# Reading the interface of a FliJ minibinder

The target is the flagellar protein FliJ from a Latescibacteria bacterium.

Target sequence: MRAFRFKLERVLQVRRLQEDLQREAFWKAQRDLDDAKEYLRALQEEFVKYKELLRSRRSGEAEAHEVLSYERYLDYLHTAIERQRQVVDRLRAQLEEHRRALHEAVRKRQVLERLKERQEDAYRRYKNKVFQNFLDEVGSRTDLRREDICGM

The binder is a 66-residue miniprotein that meets it with two helices.

Starting binder: QKPLLPFAFFPEFLKILRLAKKRKGKSHLSKEDADEFFDRFLRLASSDGTREEFRRFLREFKKKIS

The site on FliJ is almost entirely helical. It includes the tyrosines Y39, Y50, Y70, Y73 and Y76, nonpolar residues such as A42, L43 and L68, and the charged E46, R57, E66 and R72.

All structures and binding effects described here come from computer prediction, and none was measured in a laboratory. Every mutation is in the binder, and each design is compared with the reference, the best design up to that point.

## Design 1

Is the combination of R18E, S30T and A34N expected to enhance or reduce affinity? It is expected to reduce it.

R18, in the binder's first helix, forms a salt bridge with target E66 and a hydrogen bond to target Y70, although it also lies near the positive target R57. Glutamate would suit R57 but repel E66, and the variant cannot be placed reliably on the target. The charge reversal is a plausible cause, since loop residue S30 has no steady contact and A34 only grazes target H65, but it is not tested alone. The reference stays.

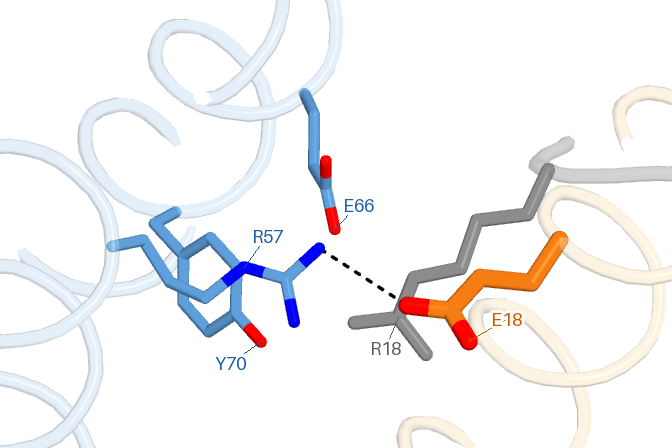
R18E beside target R57, E66 and Y70, with the old side chain in gray, the new one in orange and target residues in blue. The close-ups each come from a single predicted structure, whose polar contacts are dashed; only those that persist from model to model count as bonds in the text.

## Design 2

Is it true that L4Y, F9Y and L14M would leave binding unaffected? No, predicted binding rises.

All three lie in the first helix. Y4 keeps the leucine's contact with target Y39 and also reaches target A42. The longer, flexible M14 rests on target S69 as well as Y70. Position 9 makes no steady contact before or after, and binder L17 loses its packing on target H65. Wider coverage from positions 4 and 14 may explain the gain, though the credit cannot be divided. This design becomes the reference.

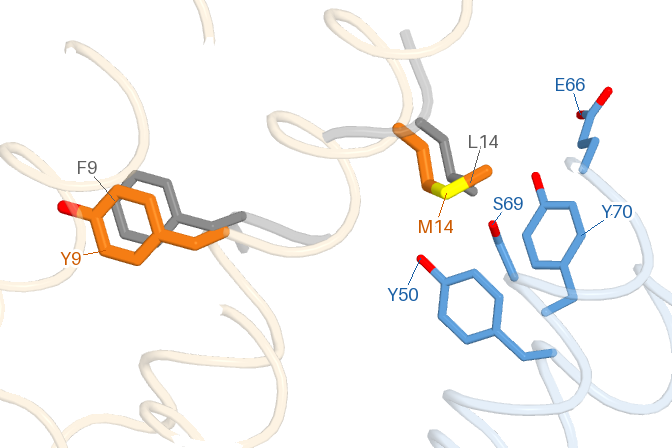
L14M and F9Y, shown with target Y50, E66, S69 and Y70.

## Design 3

Does the F7Y variant bind more tightly than the reference? No, it is predicted to bind far less tightly.

F7, in the first helix, lies against target A42, L43 and E46. Tyrosine adds only a hydroxyl, yet no dependable bound structure emerges. The ring probably occupies a close-fitting spot where an extra polar group finds no room or no good partner. F7 is kept.

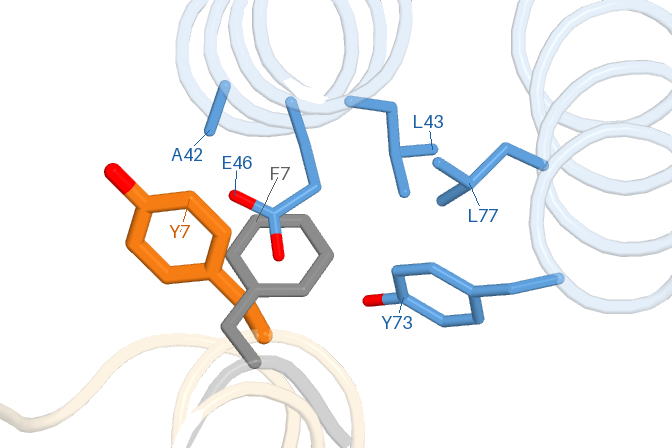
F7Y among target A42, L43, E46, Y73 and L77.

## Design 4

Should F10V, P11F and M14H together strengthen or weaken binding? They are expected to weaken it greatly.

Binder F10 nestles among target Y50, Y70 and Y73, and M14 covers target S69 and Y70 one helical turn later. Valine is much shorter than phenylalanine, histidine is more polar than methionine, and F11 adds bulk where proline only brushes target Y50. Any of these could disturb the fit, and the model finds no convincing way to dock the variant. None is kept.

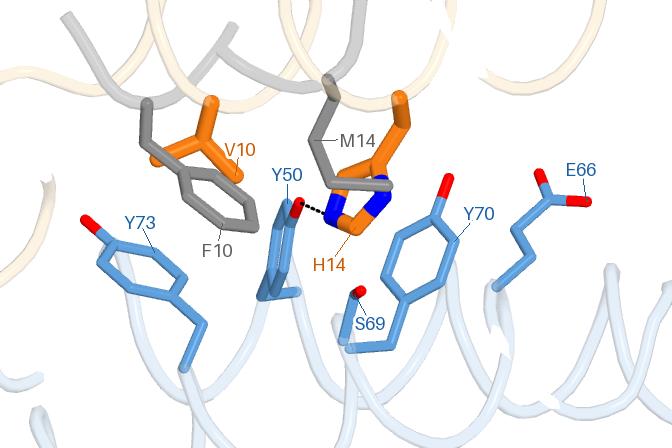
M14H and F10V near target Y50, E66, S69, Y70 and Y73.

## Design 5

Would P3K leave binding unchanged? No, computed binding rises by a large margin.

P3, near the start of the first helix, has no steady contact. K3 packs against target Y39 and hydrogen-bonds to it through the backbone, while binder F38 gains contact with target Y73. Proline lacks a backbone NH and restricts the chain, so its removal may matter more than the added charge. This single mutation gives the new reference.

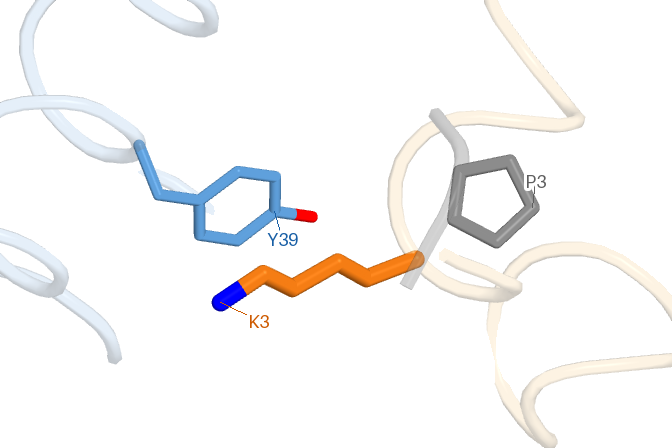
P3K at target Y39, with the old binder laid onto the new pose.

## Design 6

Does a variant with K2N, P6G and D35S hold the target more tightly than the reference? No, about as tightly, according to the prediction.

Position 2 stays out of steady contact, and position 6 remains marginal. In the second helix, S35 hydrogen-bonds to target R72, which D35 only grazes. Binder F7 gains target Y39 and binder L42 gains target Y73, but binder K31, F38 and A45 lose target H65, Y73 and Y76, respectively. The gains and losses appear to cancel, and the reference stands.

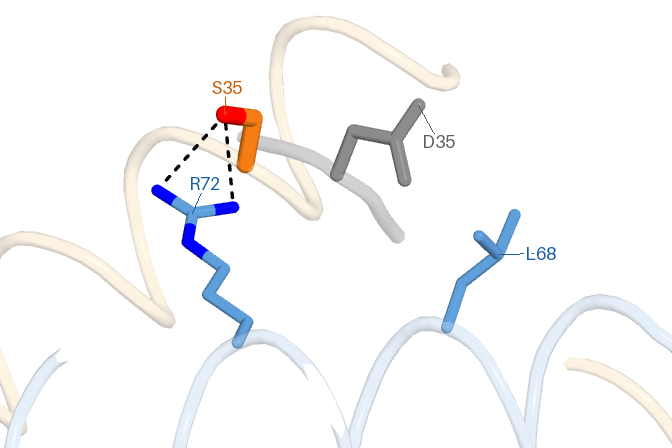
D35S beside target L68 and R72.

## Design 7

Are F7I and K31Y together expected to raise or lower affinity? They are expected to lower it sharply.

I7 touches the same target residues as F7, namely A42, L43 and E46. In the second helix, Y31 keeps the lysine's contact with target H65 and adds target L68. These contacts do not explain the drop. A branched isoleucine may fit less well than a flat ring, but this pair cannot assign the blame. The design is set aside.

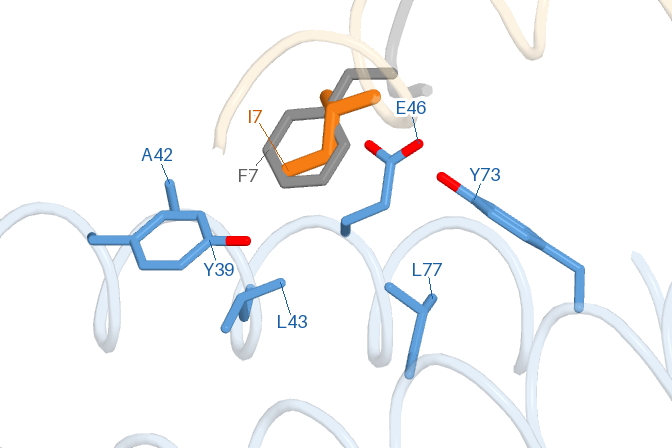
F7I with target Y39, A42, L43, E46, Y73 and L77.

## Design 8

Is it true that binding would be indifferent to F10D and S46D? No, modelled binding drops steeply.

D10 puts a short, charged side chain where a ring packs among target Y50, Y70 and Y73. Burying a carboxylate there would probably be costly. D46 adds another charge in the second helix, where serine only skims target Y76. The variant's placement is uncertain, so its own contacts cannot be read. The reference is unchanged.

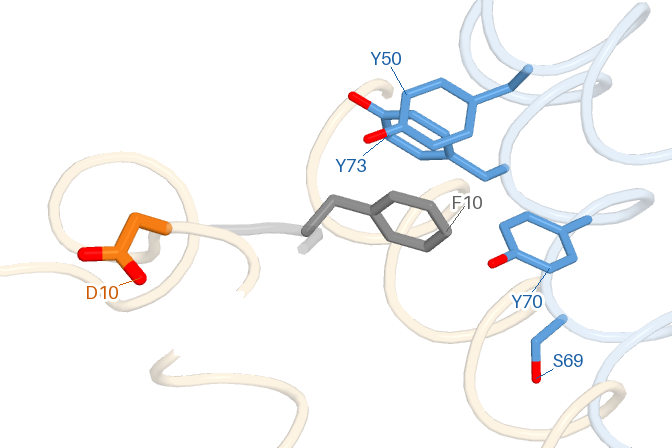
F10D among target Y50, S69, Y70 and Y73, with the variant laid onto the earlier design's pose.

## Design 9

Does the variant carrying Y4K and F41W bind more tightly than the reference? No, far less tightly in the prediction.

Binder Y4 lies on target Y39, and F41, in the second helix, lies on target Y73. Lysine gives up one aromatic contact, while tryptophan may crowd the other. No trustworthy complex is obtained, and either mutation could be responsible. Both are dropped.

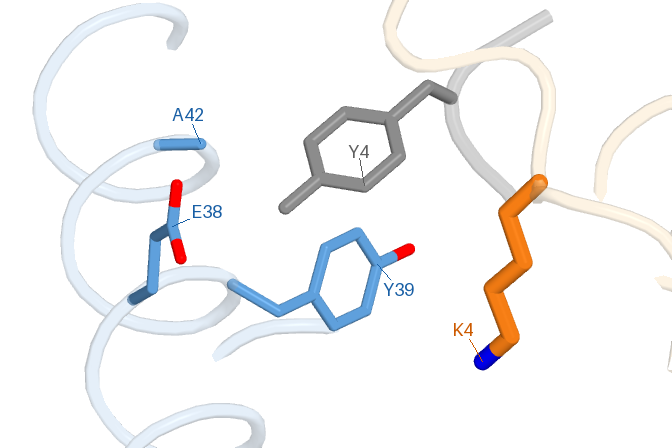
Y4K near target E38, Y39 and A42, with the variant laid onto the earlier design's pose.

## Design 10

Is F7I on its own expected to enhance or reduce affinity? It is expected to reduce it.

Isoleucine again meets target A42, L43 and E46, but binder F38 loses target Y73. A hydrophobic side chain is evidently not enough, and the ring's shape may help seat the whole binder. The loss is smaller than in design 7, suggesting that K31Y adds to the cost when paired with I7. F7 remains.

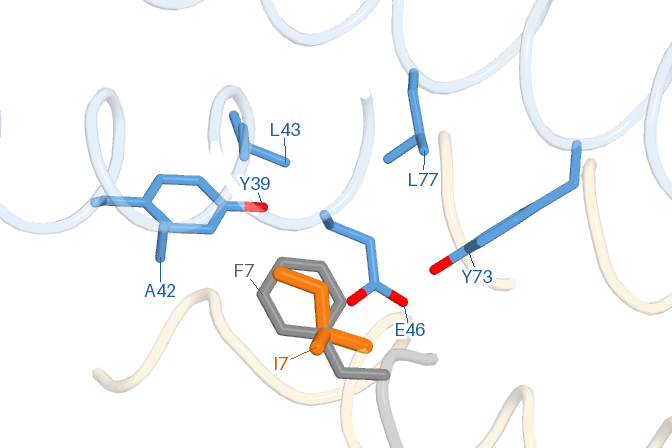
F7I as a lone mutation, with target Y39, A42, L43, E46, Y73 and L77.

## Design 11

Would P6V and F10W leave binding as it is? No, predicted binding falls a long way.

V6 packs on target Y76, which proline only brushes. W10 keeps target Y50 and Y73 but loses Y70. Binder M14 also loses target Y70, K31 loses target H65, and F38 loses target Y73. The larger indole may push the partners out of register, although V6 could contribute. Neither mutation is carried forward.

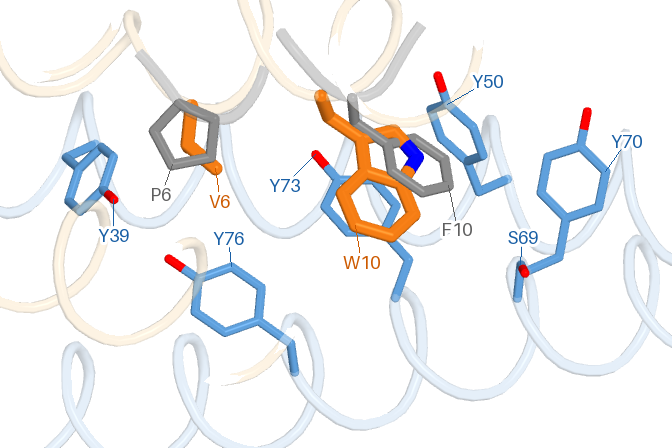
F10W and P6V with target Y39, Y50, S69, Y70, Y73 and Y76.

## Design 12

Do F10H, M14S and F38L give a tighter binder than the reference? No, the computed binding is much weaker.

H10 offers a smaller, more polar ring to the target's tyrosines. S14 is probably too short to cover target E66, S69 and Y70 as methionine does. L38 removes the second helix's ring from target S69, R72 and Y73. With both helices trimmed, the model cannot settle on a binding mode. The reference stays.

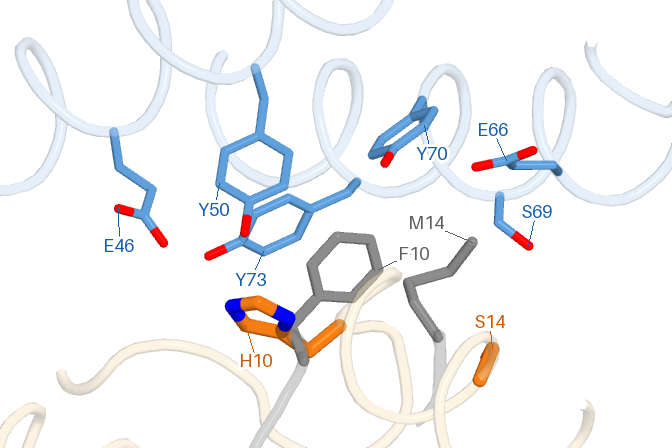
F10H and M14S near target E46, Y50, E66, S69, Y70 and Y73.

## Design 13

Is the set K3S, F7M and P11K expected to help or hurt affinity? It is expected to hurt it.

S3 keeps both the backbone hydrogen bond and the packing with target Y39, so these contacts do not require lysine. M7 retains the phenylalanine's partners and adds target Y39, while position 11 still only grazes target Y50. Binder K21 gains a salt bridge with target E63, and K31 loses target H65. The contacts offer no clear explanation, but losing the ring at position 7 would fit designs 7 and 10. The set is discarded.

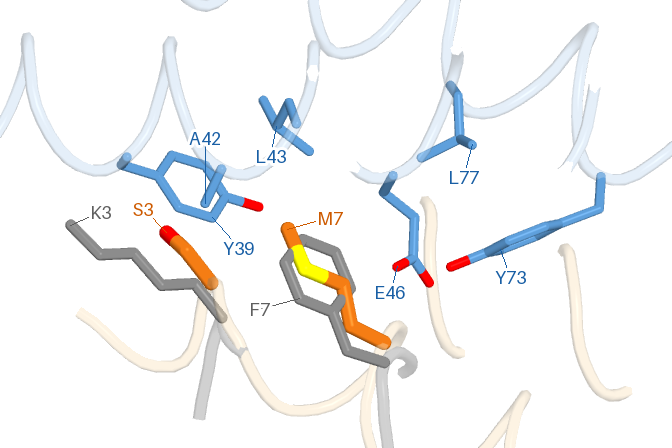
F7M and K3S with target Y39, A42, L43, E46, Y73 and L77.

## Design 14

Is it true that F10L and L42A would make no difference to binding? No, predicted binding drops heavily.

L10 remains hydrophobic but has no flat face for target Y50, Y70 and Y73. In the binder's second helix, alanine shortens the side chain that rests on target Y76. The variant has no reliable docked position, possibly because both helices lose packing. Neither change is retained.

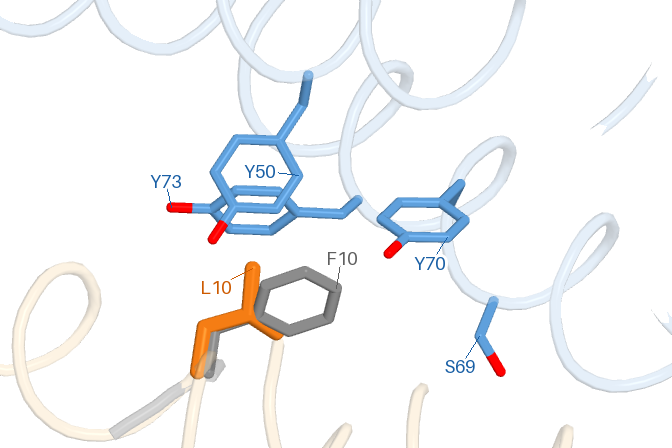
F10L among target Y50, S69, Y70 and Y73.

## Design 15

Does the variant with Y4G, L17R and D39Q bind more tightly than the reference? No, it is modelled as binding far more weakly.

G4 removes the side chain that lies on target Y39. R17 brings a long, charged group to a position that only brushes target S69. In the second helix, Q39 gives up the charge that pairs with target R72. The bound arrangement becomes uncertain, and the three effects cannot be separated. The reference holds.

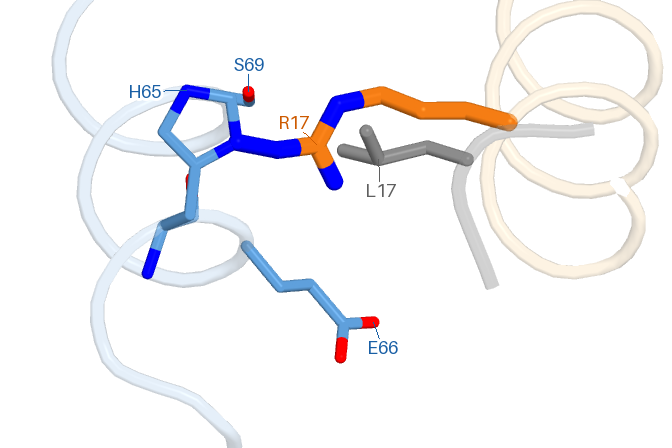
L17R near target H65, E66 and S69.

## Design 16

Are K31Y and F38M together expected to enhance or reduce affinity? They are expected to enhance it.

Y31 extends the second helix's packing from target H65 to L68. M38 keeps the phenylalanine's partners, target S69, R72 and Y73, with a more flexible side chain. Y31 makes the same contacts in design 7, which fares badly, so its value may depend on keeping F7 or on having M38. Alternatively, M38 may supply the gain. This design becomes the reference.

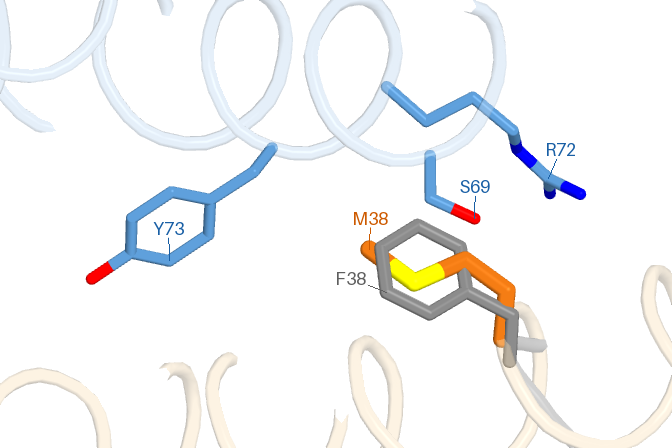
F38M against target S69, R72 and Y73.

## What the target wants

Design 16 is the best overall. It carries P3K, L4Y, F9Y, L14M, K31Y and F38M, and its confidently modelled complex is predicted to bind far better than the starting design.

Final binder: QKKYLPFAYFPEFMKILRLAKKRKGKSHLSYEDADEFMDRFLRLASSDGTREEFRRFLREFKKKIS

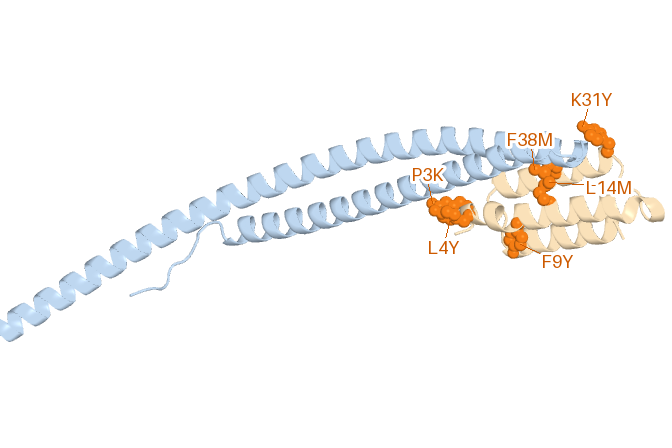
The final complex, with the target in pale blue, the binder in pale orange and side chains that differ from the start as orange spheres.

In the binder's first helix, the predictions favor phenylalanine at position 7, against target A42, L43 and E46, and at position 10, among target Y50, Y70 and Y73. Position 3 does better with lysine than proline, apparently through backbone access to target Y39. The favored design also has tyrosine at 4, methionine at 14 over target E66, S69 and Y70, and arginine at 18 paired with target E66.

In the second helix, the predictions favor Y31 and M38 as a pair. Binder M38, F41, L42 and A45 provide a nonpolar surface for target Y73 and Y76, while binder D35 and D39 supply negative charge for target R72.

The clearest changes to avoid are tyrosine and isoleucine at position 7, each unfavorable on its own. Every replacement of F10 also fares badly, as do designs that put small or polar residues at 4 and 14 or remove the salt-bridging charges at 18 and 39, though always alongside other mutations. Overall, the predictions favor closely fitted rings and nonpolar side chains along the target's tyrosines, supported by complementary charges.